Interviewer: What is the starting design, and how does it sit?

Designer: It is a nanobody set against an LSM domain-containing protein from Thermococcus, mainly along the target's strands. These structures and binding effects are computed estimates that experiments would need to confirm.

Interviewer: The target reads: MGLIQFRRLWGEKVIVERKNRDVVVGTLSGEDGMFIYLENGQLIRENQTIEVPTAIISKKSISMLRVAKNDS

The starting binder reads: QVQLQESGGGLVQPGGSLRLSCAASGSSFSLNSMGWYRQDPGKGRELVALININGITNYAGSVKGRFTISRDNAKNTVYLEMSSLKPEDTAVYYCNALLIRSARDIRQFWGQGTQVTVSS

Predicted complex (target, then binder):
């Protein structure tokens, strides 16, 4: 199973939906072969947010990753 | 509609100091995260500093110890105190903010940028 590299998105604010349906938003600060690292993370459950200063997310657990939408 | 307005950029000598400010307008909600990114000519945009609604901060390694981010939640305003400035800090500095209304309504906003130039 190959793992995607996100180097072009380092420094971007990303929204990560995990396969368990959790959503974590934060700034992508780096990655290794197995994990991505978000800074200033916020875990969103039932419209509540939980502060996760550093989120370590398994790449295999990700169902979707996108850059936070720029709003006008 | 949230709009971000930066101020405080300019020309400064190496070793000098600047204070950047960014005011957000158009939101009745406190912004979940505010911060600063910068972009050098010919390079990608890089994170400088972030601060969340509870005051937890994160800094790029290259600025840690020299820059201090703070925010006034009541004014939806973020500040960047920059000291010991180096020519490498020359960039356009962009204010950034994150608004989380729900798992399906997460919005990001950018300012227009303010130029910081560190040169003798």
């Amino acid at each position: 199973m190959g793992l995607i590299q996100f180097r072009r998105l380092w420094g971007e604010k990303v929204i990560v939906e995990r396969k368990n349906r959790d959503v974590v938003v934060g700034t992508l600060s780096g990655e290794d072969g197995m994990f991505i690292y978000l800074e200033n993370g916020q875990l969103i459950r039932e419209n509540q947010t939980i502060e996760v200063p550093t989120a370590i997310i398994s790449k295999k657990s990700i169902s979707m990753l996108r850059v936070a939408k720029n709003d006008s | 509609q949230v709009q971000l307005q930066e101020s405080g950029g300019g020309l400064v000598q190496p070793g000098g100091s600047l204070r950047l400010s960014c005011a957000a307008s158009g939101s009745s909600f406190s912004l979940n995260s505010m911060g600063w990114y910068r972009q050098d000519p010919g390079k990608g945009r890089e994170l400088v500093a972030l601060i969340n609604i509870n005051g937890i901060t994160n800094y790029a390694g290259s600025v840690k110890g020299r820059f201090t981010i703070s925010r006034d939640n009541a004014k939806n305003t973020v500040y960047l105190e920059m000291s010991s400035l180096k020519p490498e800090d020359t960039a356009v500095y962009y204010c950034n903010a994150l608004l989380i209304r729900s798992a399906r309504d997460i919005r990001q906003f950018w300012g227009q940028g303010t130029q910081v130039t560190v040169s003798s």

Where do they meet?

Designer: Numbering each chain sequentially, the binder's CDR2 loop meets target Asn40 and Glu51. Its CDR3 covers target Ile15, Val25 and Ile44, then runs alongside the target's tail, Ala68 to Asp71. Binder framework residues Tyr37 and Trp110 hydrogen-bond to target Thr27 and Asn70, respectively.

Interviewer: Binder Asn52 hydrogen-bonds to target Glu51, while binder Ile56 has no lasting partner. What would you expect from the swaps N52S and I56N?

Designer: Expect much stronger binding. Binder Ser52, Asn56 and the unchanged Asn54 all hydrogen-bond to target Glu51, whose carboxylate probably welcomes the extra donors. This candidate becomes the parent, the design that further swaps build on.

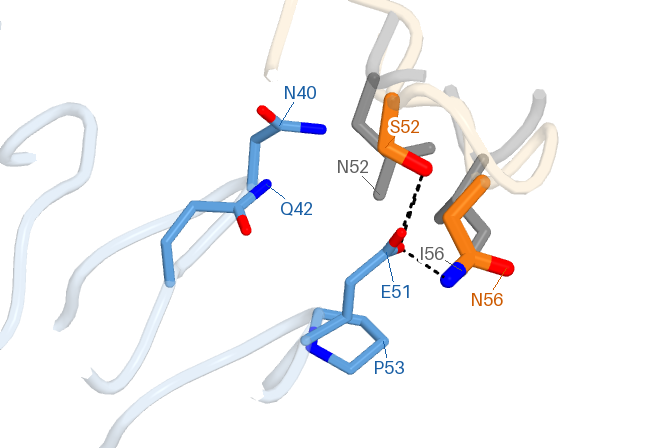
N52S and I56N near target Asn40, Gln42, Glu51 and Pro53, with old side chains gray, new ones orange and target residues blue. Here and below, any dashes link polar atoms that lie close in one sampled model; the text goes by what most predictions agree on, which may be fewer bonds.

Interviewer: Binder Ser52 bonds to target Glu51, and binder Gln108 to the target's tail. Is the S52T, Q108P candidate predicted to bind more strongly?

Designer: No, it appears far weaker, so the parent stays. No reliable pose emerges. Proline lacks the amide hydrogen for backbone pairing, a plausible cause, though threonine may contribute.

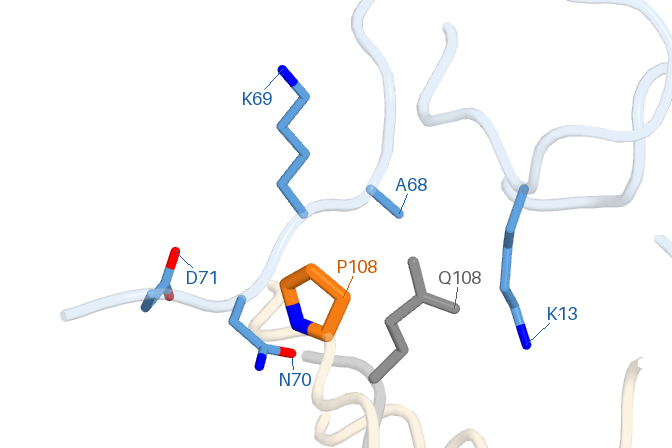
Q108P beside target Lys13 and Ala68 to Asp71.

Interviewer: Binder Asn56 bonds to target Glu51, Ala103 touches target Val23, and Gln108 follows the tail. With N56Y, A103K and Q108N, would binding get stronger?

Designer: Yes, it is predicted to, and all three carry forward. Binder Tyr56 rests against target Glu51, and Asn108 keeps backbone bonds to target Asp71. Binder Lys103 reaches target Arg21's backbone and forms a salt bridge with Glu46. That reach may help, but no swap earns sole credit.

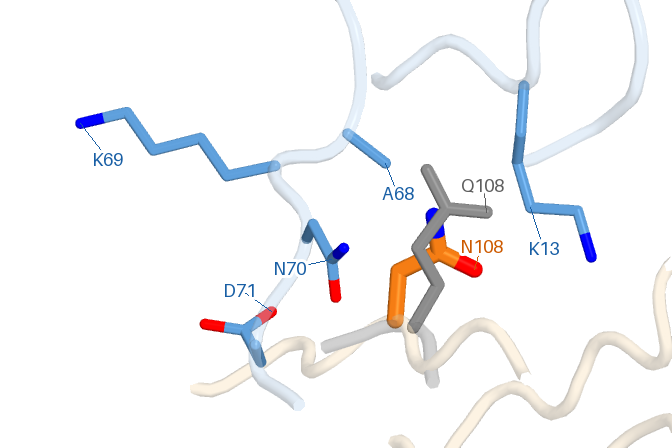
Q108N beside target Lys13 and Ala68 to Asp71.

Interviewer: Binder Ser52 and Asn54 both bond to target Glu51. Do S52H and N54Y undermine what the parent does well?

Designer: Yes, severely, in the prediction, and both are dropped. Binder His52 still bonds to target Glu51, but Tyr54 finds no stable partner. Losing that donor's bond may be the cost.

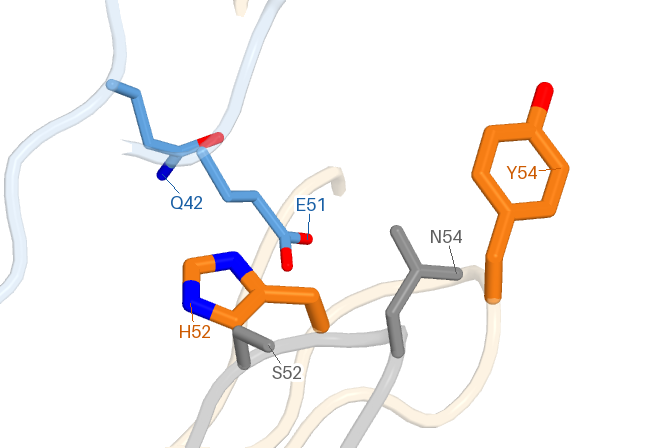
S52H and N54Y near target Gln42 and Glu51.

Interviewer: Binder Asn108 pairs with target Asp71, and Phe109 lies against target Asp71 and Ser72. How do N108Q and F109L look for binding?

Designer: Poor; predicted binding deteriorates, so the parent stands. Binder Gln108 still pairs with the tail, but Leu109 misses target Ser72, and binder Tyr37 loses target Thr27. The smaller leucine may support the tail less well.

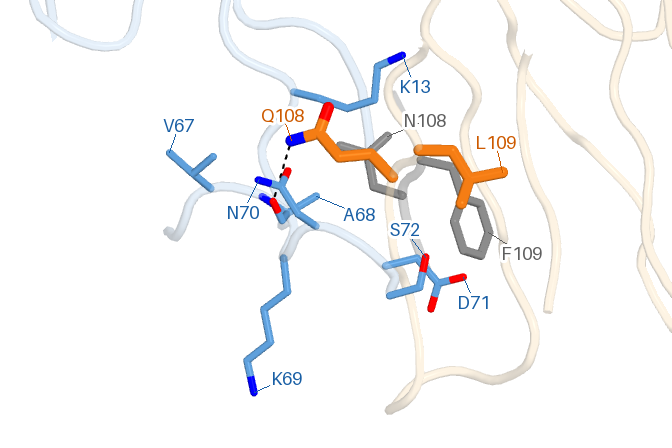
N108Q and F109L near target Lys13 and Val67 to Ser72.

Interviewer: Back to the binder's Ser52 and Asn54, both bonded to target Glu51. What would you expect from S52Y and N54S?

Designer: Expect stronger binding, and a new parent. Binder Tyr52 spreads over target Asn40, Gln42, Glu51 and Pro53, bonding to the backbone of target Gly41 and Val52. Binder Ser54 holds target Glu51 through both backbone and side chain. Broader coverage and that compact grip could each help.

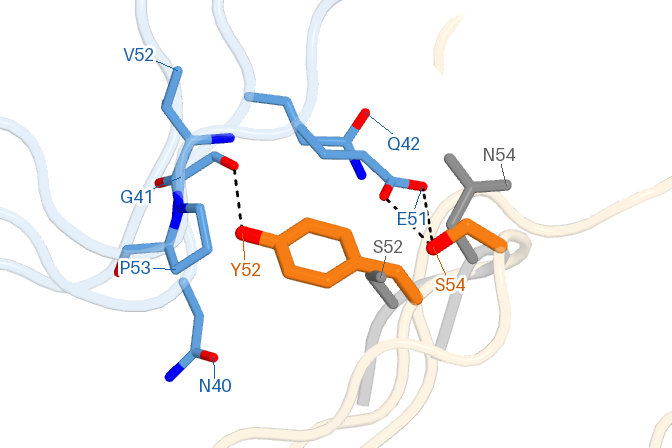
S52Y and N54S near target Asn40 to Gln42 and Glu51 to Pro53.

Interviewer: Binder Tyr52 covers that patch, and Asn108 bonds to the tail's backbone. Is the Y52Q, N108D candidate predicted to bind more strongly?

Designer: No, it appears weaker and is set aside. Binder Gln52 covers less. Asp108 gains a salt bridge to target Lys13 but gives up the tail bonds, possibly a poor trade.

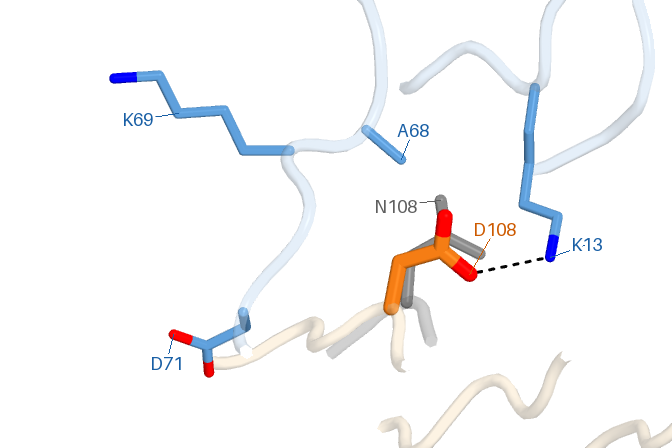
N108D near target Lys13, Ala68, Lys69 and Asp71.

Interviewer: Binder Tyr52 and Ser54 both contact target Glu51. With Y52N and S54N, would binding get stronger?

Designer: No, it would weaken sharply, by prediction, leaving the parent in place. Binder Asn52 bonds to target Glu51, but Asn54 loses touch. Asparagine bonded from there earlier, so its fit probably depends on its neighbors.

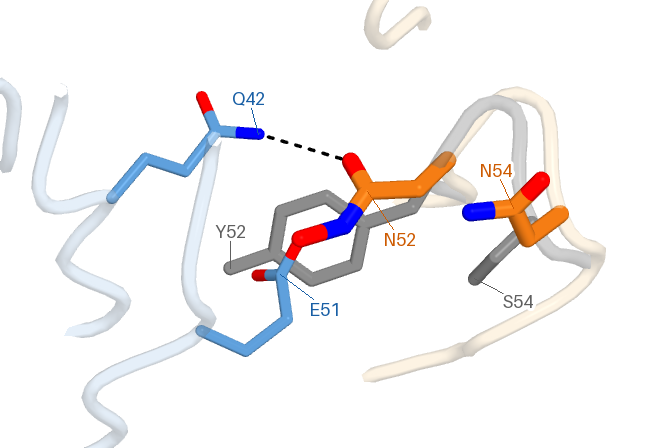
Y52N and S54N near target Gln42 and Glu51, with the old binder laid onto the new pose.

Interviewer: Binder Tyr52 and Ile100 both touch target Gln42, and Ile100 also meets target Ile44. Do Y52K and I100E undermine the parent?

Designer: Yes, predicted binding falls steeply, and neither is kept. There is no dependable pose to inspect. A charge against the oily target Ile44 could be costly, as could losing the ring.

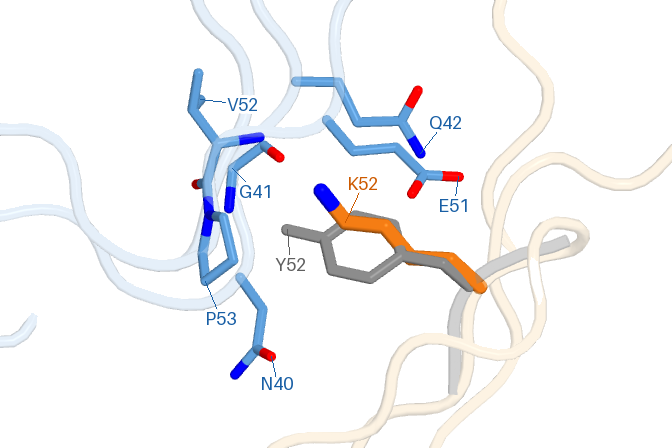
Y52K laid onto the parent's pose, near target Asn40 to Gln42 and Glu51 to Pro53.

Interviewer: Binder Leu50 touches target Asn40, Ser54 holds target Glu51, and Lys103 reaches target Arg21, Val23, Ile44 and Glu46. How do L50V, S54G and K103P look?

Designer: Very poor in the prediction, so the parent remains. Binder Val50 only grazes target Asn40, and Gly54 lets go. Pro103 lies against target Ile44 to Glu46 without lysine's polar bonds. These losses probably add up.

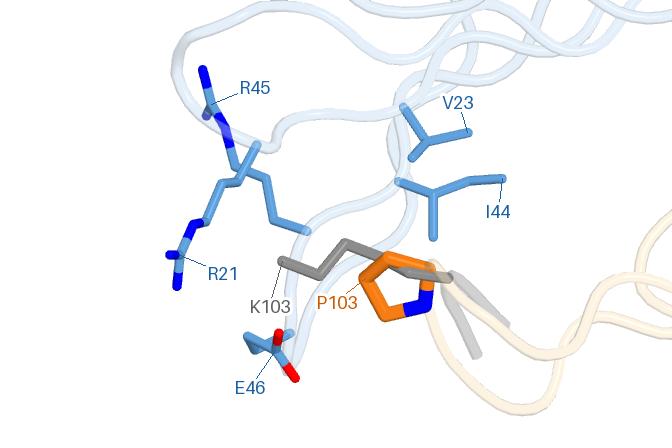
K103P near target Arg21, Val23 and Ile44 to Glu46.

Interviewer: Binder Tyr52 still spans its patch, with Ser54 on target Glu51. What would you expect from Y52H and S54N?

Designer: Expect much weaker binding, and no change of parent. Binder His52 merely brushes target Gln42, and Asn54 again has no firm partner, suggesting a loosened CDR2.

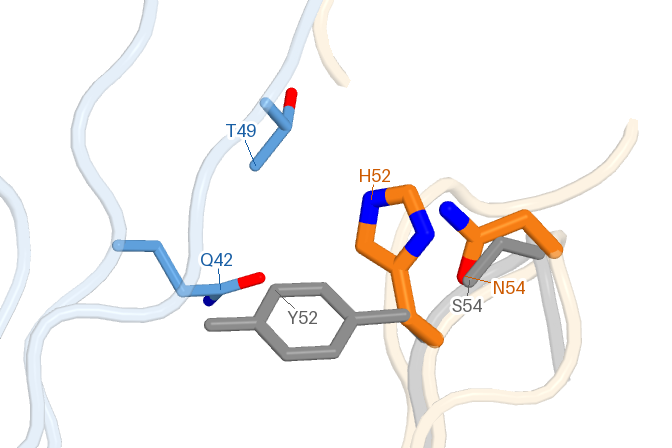
Y52H and S54N near target Gln42 and Thr49, with the old binder laid onto the new pose.

Interviewer: Binder Leu98 sits on target Val25, while Tyr52 bonds to target backbone. Is the Y52I, L98W candidate predicted to bind more strongly?

Designer: No, it appears far weaker and is discarded. Binder Trp98 adds target Lys13, Ile15 and Ala68, but Ile52 cannot make tyrosine's hydrogen bonds. Binder Tyr37 also leaves target Thr27, perhaps displaced by the added bulk.

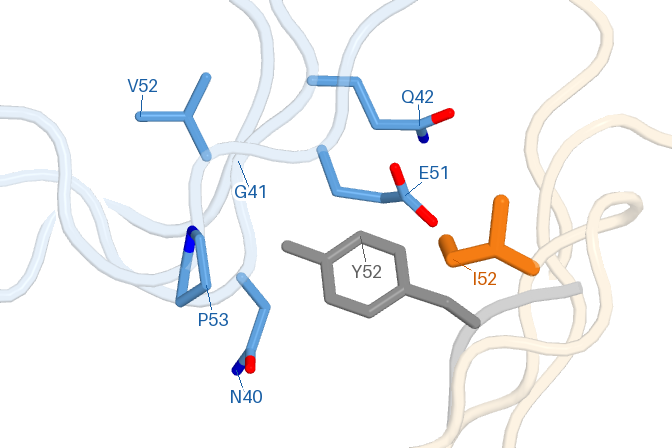
Y52I near target Asn40 to Gln42 and Glu51 to Pro53.

Interviewer: Binder Ile53 hardly reaches target Glu51, and Leu98 rests on target Val25. With I53L and L98A, would binding get stronger?

Designer: No, the prediction is a large drop, so the parent holds. The pose is uncertain. Alanine may leave a gap over target Val25, though the swaps can't be separated.

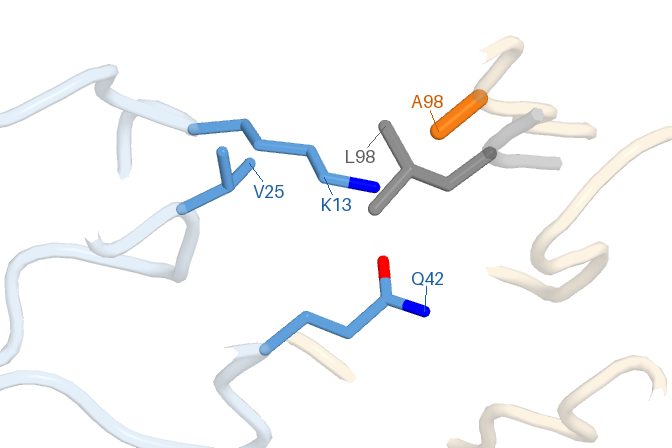
L98A near target Lys13, Val25 and Gln42.

Interviewer: Binder Leu50 and Leu98 touch target Asn40 and Val25, respectively. Do L50I and L98M undermine the parent?

Designer: Yes, heavily, as modelled, and both are dropped. Binder Ile50 and Met98 keep those partners, while Tyr52 loses its bond to target Gly41. The contacts don't really explain so large a fall.

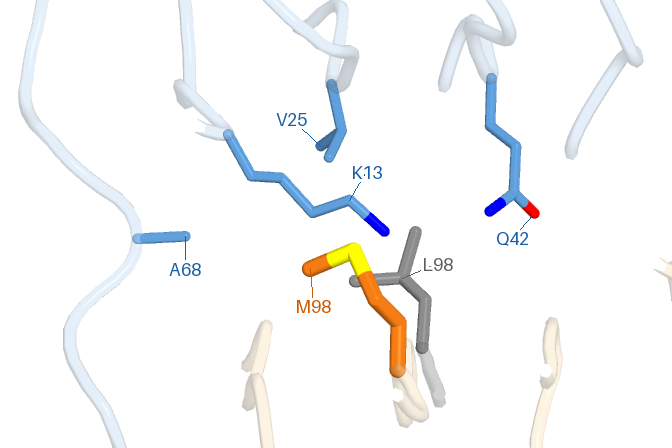
L98M near target Lys13, Val25, Gln42 and Ala68.

Interviewer: Binder Tyr52 covers the patch around target Glu51, and Asn96 bonds to target Lys13. How do Y52N and N96T look?

Designer: Promising: predicted binding improves, making this the parent. Binder Thr96 both bonds to and nestles against target Lys13, while Asn52 and the backbone of Ile53 bond to target Glu51. Y52N fared badly alongside S54N, so keeping Ser54, adding Thr96, or both probably make the difference.

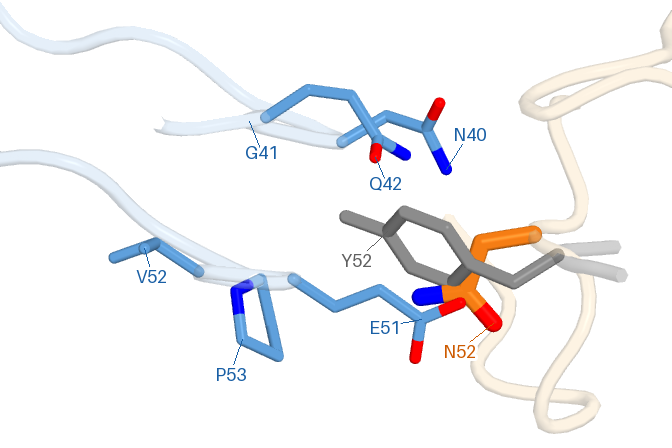
Y52N near target Asn40 to Gln42 and Glu51 to Pro53.

Interviewer: Binder Thr96 holds target Lys13, and Ile100 touches target Gln42, Ile44 and Thr49. What would you expect from T96S and I100Y?

Designer: Expect much weaker binding; the parent stays. The pose shifts, binder Ser96 scarcely meets target Lys13, and Tyr100 lies along target Ile44 to Glu46. The missing methyl or the larger ring may unseat CDR3.

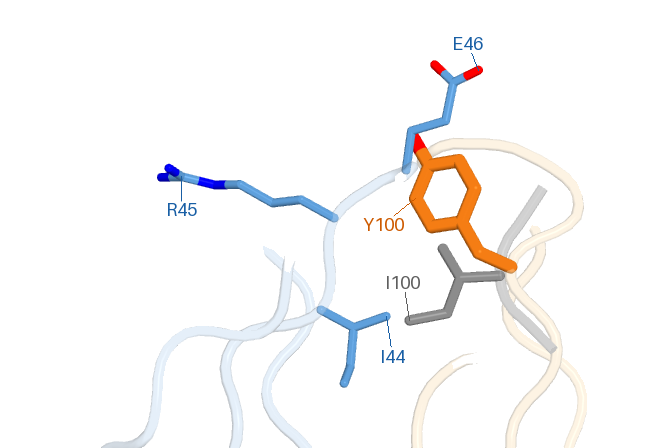
I100Y near target Ile44 to Glu46, with the old binder laid onto the new pose.

Interviewer: Which design is best overall?

Designer: The one carrying N54S, I56Y, N96T, A103K and Q108N, with position 52 back at asparagine. It has a confidently modelled interface and is predicted to bind far better than the start.

Its sequence is: QVQLQESGGGLVQPGGSLRLSCAASGSSFSLNSMGWYRQDPGKGRELVALINISGYTNYAGSVKGRFTISRDNAKNTVYLEMSSLKPEDTAVYYCTALLIRSKRDIRNFWGQGTQVTVSS

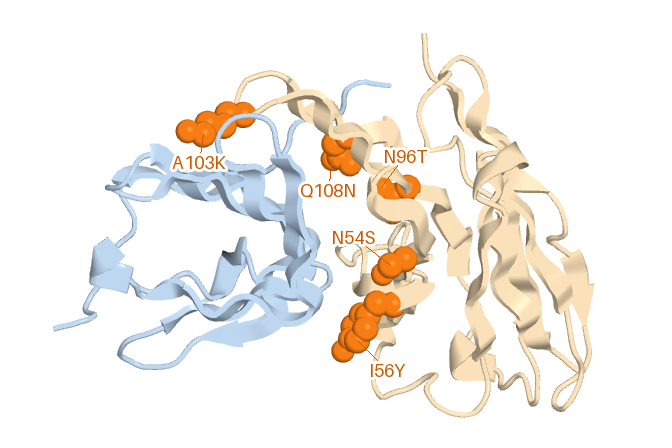
The whole final complex, target pale blue and binder pale orange, with side chains that differ from the start as orange spheres.

Interviewer: What does this target want from a binder?

Designer: The predictions favor hydrogen-bond donors around target Glu51, especially binder Ser54, with asparagine or tyrosine at 52 depending on context. Binder Leu50 and Tyr56 flank them, on target Asn40 and Pro53. They favor aliphatic side chains at binder 98, 100 and 106 over target Ile15, Val25 and Ile44, with Thr96 against target Lys13 and Lys103 reaching target Arg21's backbone. Binder Asn108 pairs with the tail, supported by Phe109 and Trp110.

They disfavor candidates that break the tail pairing, lose position 54's hold on target Glu51, or replace binder Leu98 or Ile100, even with side chains that touch more. Since swaps came in groups, each preference remains an inference.